Q: The target is antibiotic biosynthesis monooxygenase from Celeribacter: MNIQMIETVIFQLAEGATETDLAARAQDLEAYFLTFPGYLGRALYKREDGNWVDQISWADQATMEACDAGFRDHPAAAPYMALVKPESVIMHRTPPIFAKAADLEAA

The starting antibody Fv is: VH: QITLKESGPTLVKPTQTLTLTCTVSGFSVADNHVNWIRQPPGKALEWLGVIWRNGGTRYNAAFMSRLTITKDNSKNQVVLTMNNMDPVDTATYYCARLILNWFVTGMDYWGQGTLVTVSS VL: DIQMTQSPSSLSASVGDRVTITCKASQDGIVYVAWYQQKPGKAPKLLIYDTSNRYTGVPDRFSGSGYGTDFTFTISSLQPEDIATYFCQQDQFYPWTFGQGTKLEIK

Backbone model:
């Protein structure tokens, strides 16, 4: 599938939240994202300025929006969101003008 | 300026089908989600359902057997159809834009509402 | 379905007063509550989303808090233009549900 949407969520950790907790809650939330056939990839990383980035690749906008519709209802959502400082959140959702996944195994 | 306006009949007889149109200006229904909500006189607001930007819908189970929400992107309109109206369905009907993502859910712009009376 | 019960049903207060409205969910585990203002003859306006976040352009005197079943909306210093009906909504579990509203009058 081709990547038609990039979702980028930028945030700071809430007071008392740790990187270890964030990684664990992100893995719990992964089970939810995997229910969507148009979920193509994800990277969660820390920028040099200390902000965190959860970046998701979607096959299309419809899949991304279906994910939104069920997000709050999923039991992994609230624990993940508890680690995020809400006022720090910046969210971008945009089609890429160029996106390629390198074929690391040309089978 | 963002506006939503509900239009349609103000009086409907029992068993008839209600059709209401939400006409939107200032944003595109092709790019946004729209809810329908109603308020019976003296009672709480009731969420009826939503049409997503992609055209998919989700309905309150209490109404889903007789409720349909559709849209016409070229006219920038969202349409509520409710079959088999009953006097208990007398209410003010609103359409409202929905913001929805991981961090924000809210109905940020509402129409003025239209009162629909169901009686013989 | 989750019932949201507001109290009080109405109240009257003087300009400058601190006003508090409560909303109780019929089910534990609620973390996402919105608050709306509706002035007579006008469309509702979103004031607070996700329990405690002010929507864009909403004055600082409006605030929200709560978790679980008990949620509070506060006007820290009541102004004449705050005459309205206020209602809460849970928007976490479908179907989304509203409180019955609180009519606020200025004495």
């Amino acid at each position: 599938m081709n990547i038609q949407m990039i979702e980028t969520v930028i945030f700071q950790l809430a007071e008392g939240a740790t990187e270890t907790d964030l990684a664990a809650r992100a893995q719990d939330l992964e089970a939810y994202f995997l229910t969507f056939p148009g979920y193509l990839g994800r990277a969660l990383y820390k920028r040099e300025d200390g902000n965190w980035v959860d970046q998701i690749s979607w096959a299309d906008q419809a899949t991304m929006e279906a994910c939104d519709a069920g997000f709050r209802d999923h039991p992994a959502a609230a624990p993940y969101m508890a680690l995020v400082k809400p006022e720090s959140v910046i969210m971008h959702r945009t089609p890429p003008i160029f996106a390629k996944a390198a074929d690391l195994e040309a089978a | 300026q963002i506006t939503l306006k509900e239009s349609g009949p103000t009086l409907v007889k029992p068993t008839q089908t209600l059709t209401l149109t939400c006409t939107v200006s200032g944003f595109s229904v092709a790019d946004n989600h729209v809810n329908w909500i109603r308020q019976p006189p003296g009672k709480a607001l009731e969420w009826l359902g939503v049409i997503w930007r992609n055209g998919g819908t989700r309905y309150n189970a209490a109404f889903m057997s007789r409720l349909t929400i559709t849209k016409d992107n070229s006219k920038n309109q969202v349409v509520l159809t409710m079959n088999n109206m009953d006097p208990v369905d007398t209410a003010t009907y609103y359409c409202a834009r929905l913001i929805l993502n991981w961090f924000v859910t809210g109905m940020d712009y509402w129409g003025q509402g239209t009162l629909v009376t169901v009686s013989s | 379905d989750i019932q949201m019960t507001q109290s009080p049903s109405s109240l009257s207060a003087s300009v400058g007063d601190r006003v508090t409205i409560t909303c109780k969910a019929s089910q534990d585990g609620i973390v996402y509550v919105a608050w709306y203002q509706q002035k007579p003859g006008k469309a509702p306006k979103l004031l607070i989303y996700d329990t405690s976040n002010r929507y864009t352009g909403v004055p600082d005197r409006f605030s929200g808090s709560g978790y679980g079943t008990d949620f509070t909306f506060t006007i820290s210093s009541l102004q004449p233009e705050d005459i309205a009906t206020y209602f809460c909504q849970q928007d976490q579990f479908y179907p989304w549900t509203f409180g019955q509203g609180t009519k606020l009058e200025i004495k």

A: Every structure described here, and every gain, loss or lack of change, is a computational estimate rather than a measurement.

Q: Numbering sequentially along the heavy chain (HC) and light chain (LC), the first mutant has phenylalanine in place of LC Tyr32, which rests against target Arg72. What happens?

A: It is predicted to improve binding and is carried forward. The ring keeps Arg72 and adds target Ala78 and Met81, while HC Trp102 gains target Tyr80 and HC Phe103 gains target Val84. Removing the hydroxyl probably suits the ring's nonpolar neighbors.

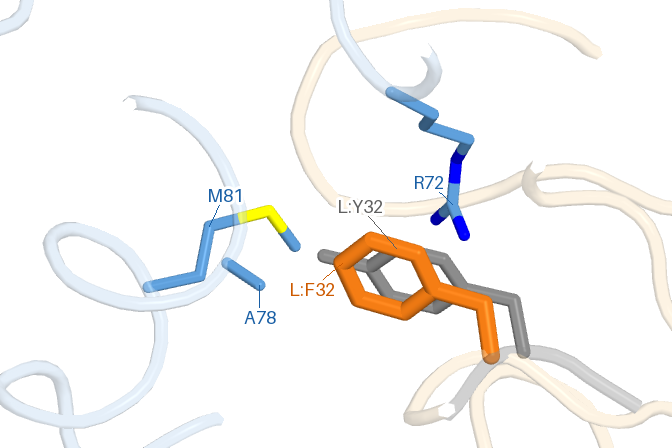
Phenylalanine (orange) in place of LC Tyr32 (gray), with target Arg72, Ala78 and Met81 (blue). Dashes in these pictures mark polar contacts in a single prediction; a bond that most other predictions lack is treated as absent in the text.

Q: HC Phe103 sits among target Val9, Met81, Val84, Val89 and Met91. What about methionine in its place?

A: That scores below the best design so far. Methionine keeps those partners and adds target Phe11, while HC Trp102 trades target Met91 for Leu29 and a hydrogen bond to Glu7. The contacts don't explain the drop, though a flexible chain may fill the site less well than a rigid ring.

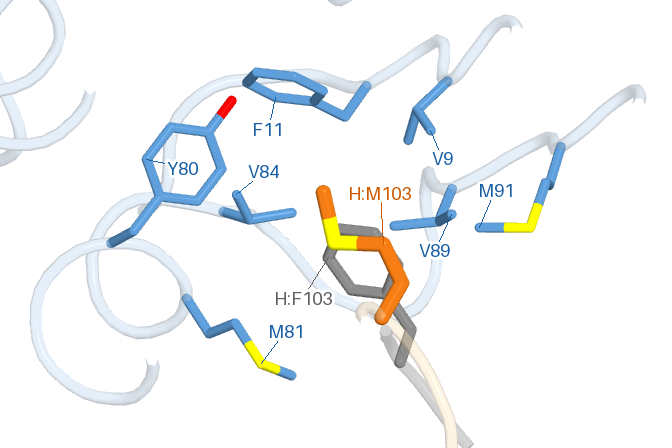
Methionine in place of HC Phe103, with target Val9, Phe11, Met81, Val84, Val89 and Met91.

Q: HC Arg53 forms a salt bridge with target Glu65, and HC Asn54 grazes target Ala62 and Glu65. How does asparagine in place of Arg53 fare, together with alanine in place of Asn54?

A: The pair is expected to help, and both are kept. HC Asn53 hydrogen-bonds to target Gln61 and Glu65, while HC Ala54 lies against Ala62 and bonds to Glu65 through its backbone. Shorter side chains may let the loop settle closer, but neither mutation can be credited alone.

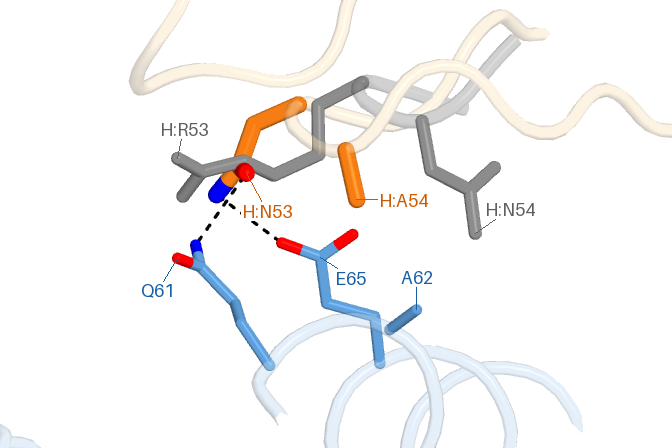
Asparagine in place of HC Arg53 and alanine in place of HC Asn54, with target Gln61, Ala62 and Glu65.

Q: What of tyrosine in place of HC Phe103, which has its nonpolar contacts and a backbone hydrogen bond to target Arg72?

A: It is predicted to be deleterious, so phenylalanine stays. Tyrosine loses that bond and target Met81, although LC Val31 gains contact with target Ala78. A hydroxyl is probably unwelcome among valines and methionines.

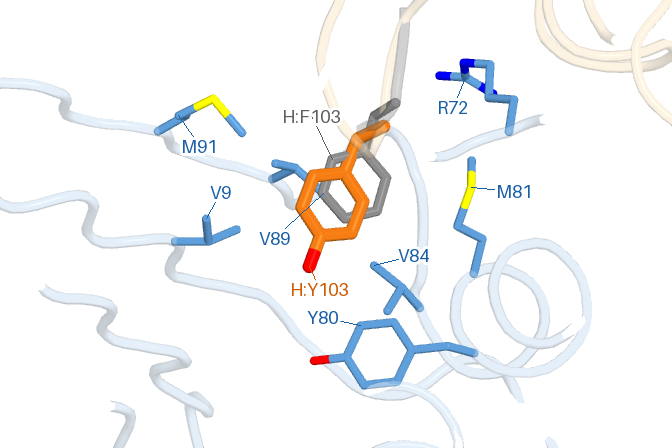
Tyrosine in place of HC Phe103, with target Val9, Arg72, Met81, Val84, Val89 and Met91.

Q: Take tyrosine in place of HC Asn53 and isoleucine in place of HC Ala54, where the loop meets target Gln61, Ala62 and Glu65. What is the result?

A: This mutant scores far below the best design so far and is dropped. It cannot be placed reliably on the target, so its contacts are unknown. The added bulk may crowd a close-fitting loop, and either mutation could be responsible.

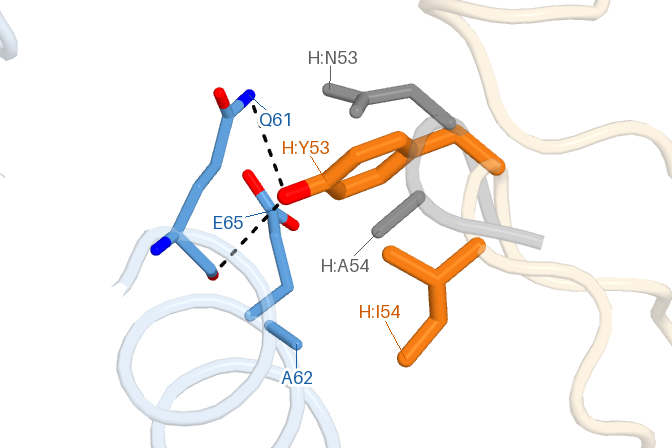
Tyrosine in place of HC Asn53 and isoleucine in place of HC Ala54, with target Gln61, Ala62 and Glu65.

Q: HC Trp102 touches target Glu7, Val9, Phe33, Asp54, Ile56, Phe71, Tyr80 and Met91, and its backbone bonds to Arg72. What does tyrosine do in its place?

A: It is predicted to impair binding and is not kept. Tyrosine retains the backbone bond and hydrogen-bonds to Glu7, but loses Phe33, Asp54, Ile56 and Tyr80. A single ring seems to fill less of this pocket.

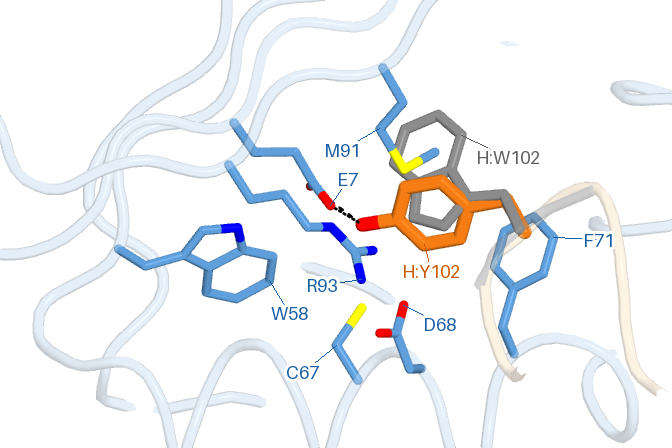
Tyrosine in place of HC Trp102, with target Glu7, Asp68, Phe71 and Met91.

Q: And alanine in place of HC Trp102 in that pocket, combined with leucine in place of LC Phe32, which touches target Arg72, Ala78 and Met81?

A: Together they are expected to hurt greatly, and both aromatic residues stay. No dependable model of the complex emerges. Emptying the pocket is a plausible cause, but the two effects cannot be separated.

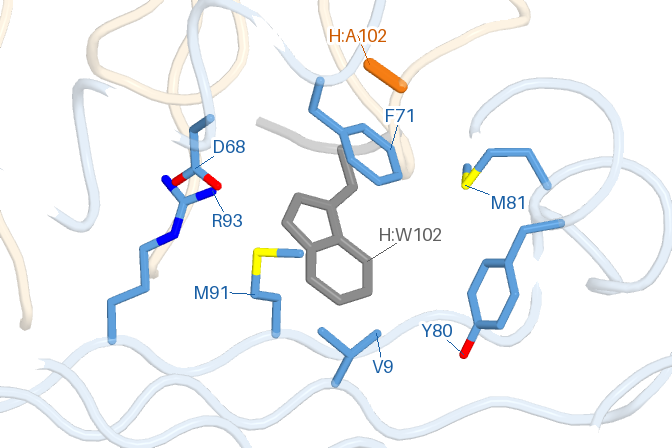
Alanine in place of HC Trp102, with target Val9, Phe71, Tyr80 and Met91.

Q: HC Val104 only brushes target Arg72. Does glutamine in its place matter?

A: It is predicted to be neutral, and valine remains. Glutamine also just skims Arg72, suggesting that this side chain contributes little.

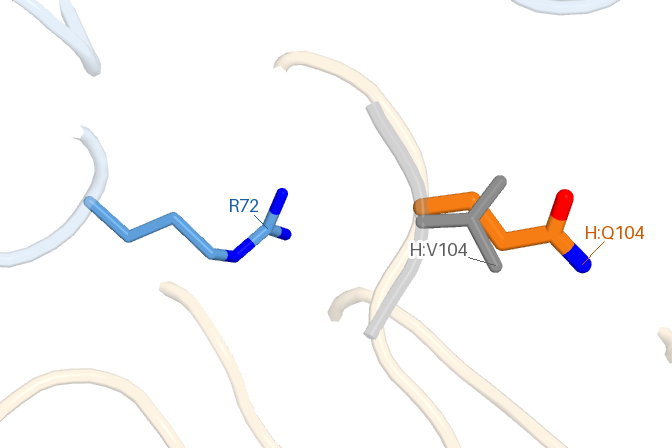
Glutamine in place of HC Val104, with target Arg72.

Q: How about alanine in place of LC Val31, which is in faint contact with target Ala78?

A: The mutant scores about level with the best design so far, which stays unchanged. Alanine's contact is similarly faint, so the position probably lies at the rim of the interface.

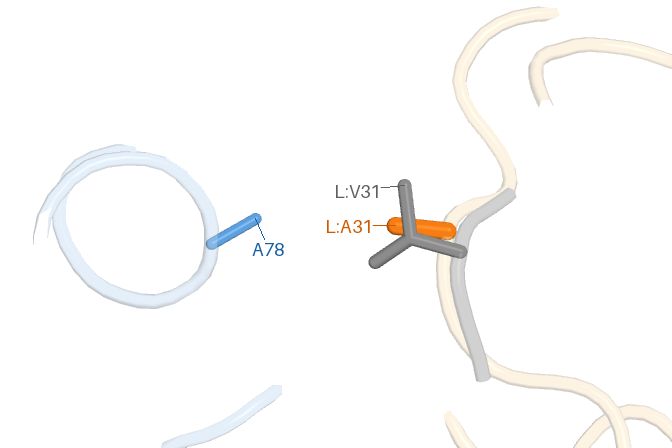
Alanine in place of LC Val31, with target Ala78.

Q: HC Trp52 leans on target Ala69. What happens with leucine in its place?

A: Leucine is predicted to be beneficial and is carried forward. It lies against target Glu65, which HC Asn53 now also packs against and bonds to through its backbone, and HC Ala54 reaches target Gln61. In exchange, HC Asn53 loses its bond to Gln61, HC Leu100 leaves target Asp68, and HC Trp102 leaves target Glu7. The smaller side chain may seat the loop better around Glu65.

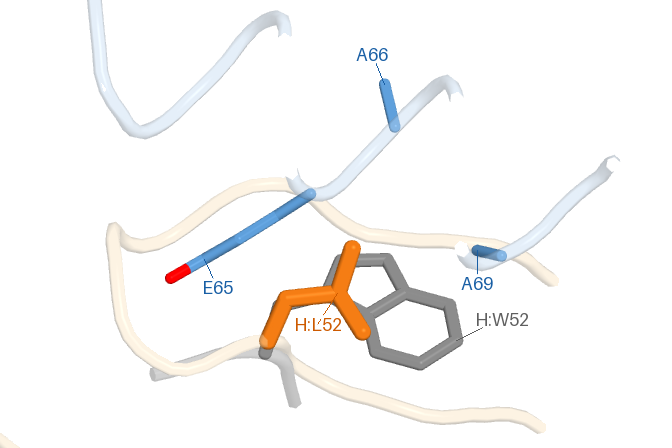
Leucine in place of HC Trp52, with target Glu65, Ala66 and Ala69.

Q: HC Trp102 now contacts target Val9, Phe33, Ile56, Asp68, Phe71, Tyr80 and Met91, with hydrogen bonds to Asp68 and, through its backbone, Arg72. What about isoleucine in its place?

A: That is predicted to impair binding severely, so tryptophan stays. Only the Phe71 contact survives. Being nonpolar is apparently not enough without tryptophan's reach and breadth.

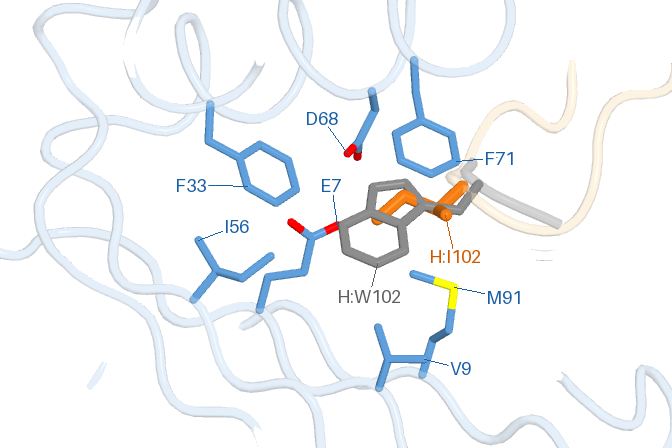
Isoleucine in place of HC Trp102, with target Val9, Phe33, Ile56, Asp68, Phe71 and Met91.

Q: HC Thr105 hydrogen-bonds to target Arg72, and LC Val31 grazes target Ala78. How do leucine in place of Thr105 and tyrosine in place of Val31 fare together?

A: They are expected to make little difference, and neither is adopted. Leucine replaces the bond with packing against Arg72, tyrosine rests on Ala78, and HC Trp102 loses its packing against target Asp68. Gains and losses may cancel.

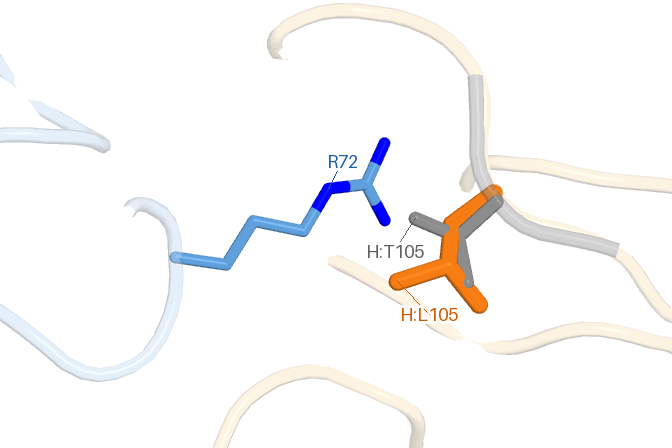
Leucine in place of HC Thr105, with target Arg72.

Q: What does arginine do in place of HC Leu52, which lies against target Glu65?

A: It scores far below the best design so far, so leucine is retained. Its placement is too uncertain to show contacts. A nearby glutamate does not guarantee a salt bridge, and burying a long, charged side chain here may be costly.

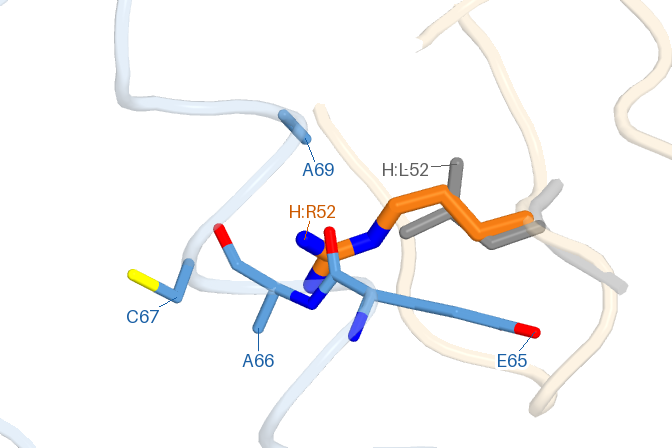
Arginine in place of HC Leu52, overlaid on the earlier design's pose, with target Glu65, Ala66, Cys67 and Ala69.

Q: With HC Leu52 present, what about tyrosine in place of HC Trp102, which fills its pocket and bonds to target Asp68 and Arg72?

A: It is expected to hurt here too and is set aside. Tyrosine hydrogen-bonds to target Glu7 and, through its backbone, Asp68, but loses Phe33, Ile56, Tyr80 and the Arg72 bond. New polar contacts apparently cannot repay the lost packing.

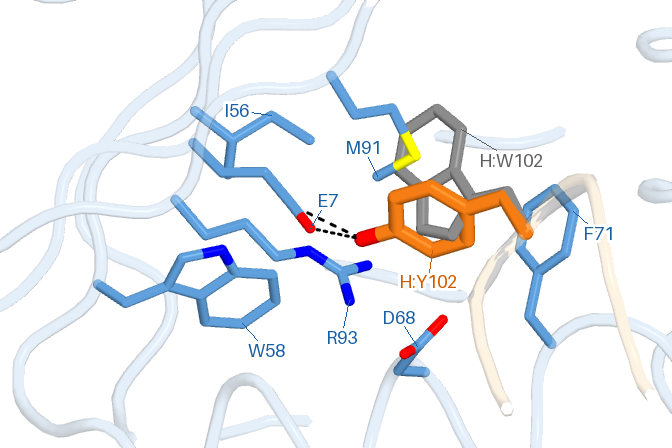
Tyrosine in place of HC Trp102, with target Glu7, Ile56, Asp68, Phe71 and Met91.

Q: HC Phe103 still touches target Val9, Met81, Val84, Val89 and Met91 and bonds to Arg72. How does leucine do in its place?

A: The mutation is predicted to be deleterious and is not kept. Leucine holds the backbone bond but packs against only target Pro86 and Val89, and HC Trp102 loses its packing against target Asp68. Leucine is probably too small to span the patch.

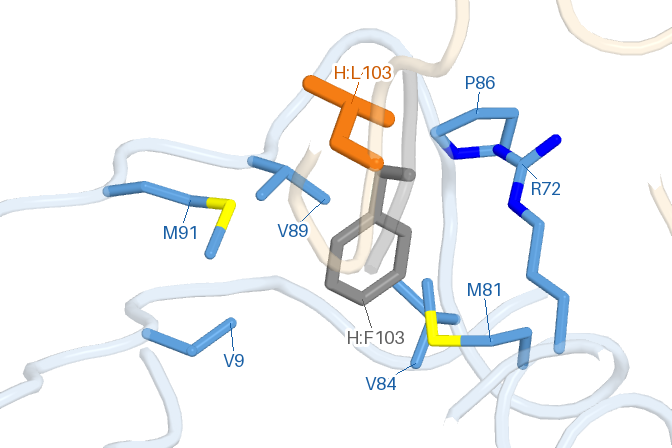
Leucine in place of HC Phe103, with target Val9, Arg72, Met81, Pro86 and Val89.

Q: And isoleucine in place of HC Phe103, starting from those same contacts?

A: It scores below the best design so far. Isoleucine keeps the backbone bond and target Met81, Val89 and Met91 but misses Val9 and Val84, and HC Trp102 again loses packing against target Asp68. A flat, nonpolar ring seems to fit best.

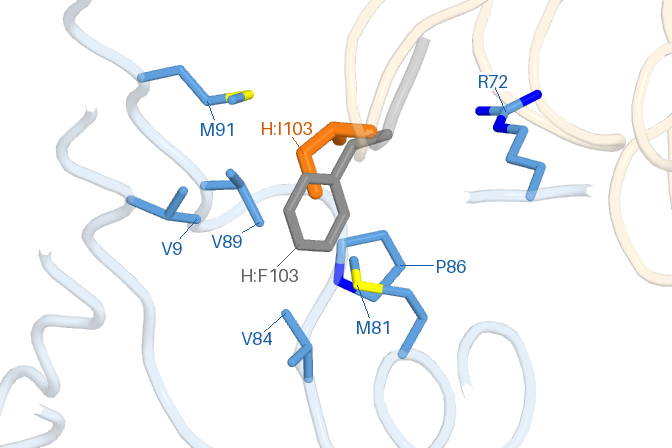
Isoleucine in place of HC Phe103, with target Val9, Arg72, Met81, Val84, Val89 and Met91.

Q: Which design is best overall?

A: It carries phenylalanine in place of LC Tyr32, leucine in place of HC Trp52, asparagine in place of HC Arg53 and alanine in place of HC Asn54. It scores far above the start, and its interface is predicted with moderate confidence.

Its sequence is: VH: QITLKESGPTLVKPTQTLTLTCTVSGFSVADNHVNWIRQPPGKALEWLGVILNAGGTRYNAAFMSRLTITKDNSKNQVVLTMNNMDPVDTATYYCARLILNWFVTGMDYWGQGTLVTVSS VL: DIQMTQSPSSLSASVGDRVTITCKASQDGIVFVAWYQQKPGKAPKLLIYDTSNRYTGVPDRFSGSGYGTDFTFTISSLQPEDIATYFCQQDQFYPWTFGQGTKLEIK

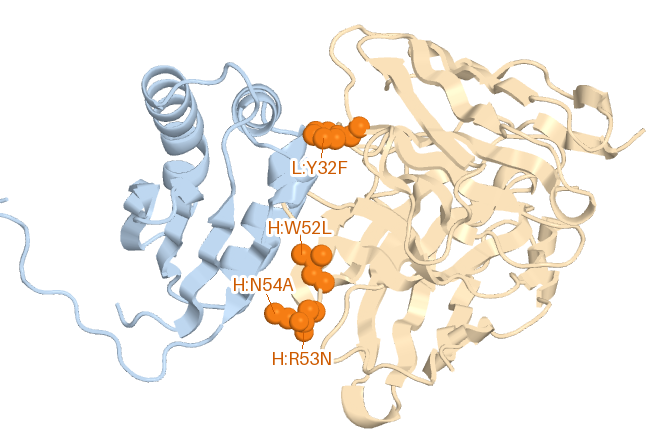
The whole final complex, with the target pale blue, the binder pale orange and the side chains that differ from the start as orange spheres.

Q: What does this target want from a binder?

A: The predictions favor two aromatic anchors on its nonpolar surface. Tryptophan at HC 102 reaches target Phe33, Ile56, Phe71 and Tyr80, and phenylalanine at HC 103 covers the neighboring valines and methionines.

In the model, target Arg72 is surrounded by salt bridges from LC Asp50 and Asp91, which no mutant probes, and by hydrogen bonds from HC Thr105 and both anchors' backbones. Beside it, phenylalanine is favored over tyrosine at LC 32. Around target Glu65, the predictions prefer a compact loop, with leucine at HC 52 and the asparagine and alanine pair at HC 53 and 54. HC 104 and LC 31 appear tolerant of the changes tried.

They argue against shrinking either anchor or exchanging it for tyrosine, against arginine at HC 52, and against a bulky pair at HC 53 and 54.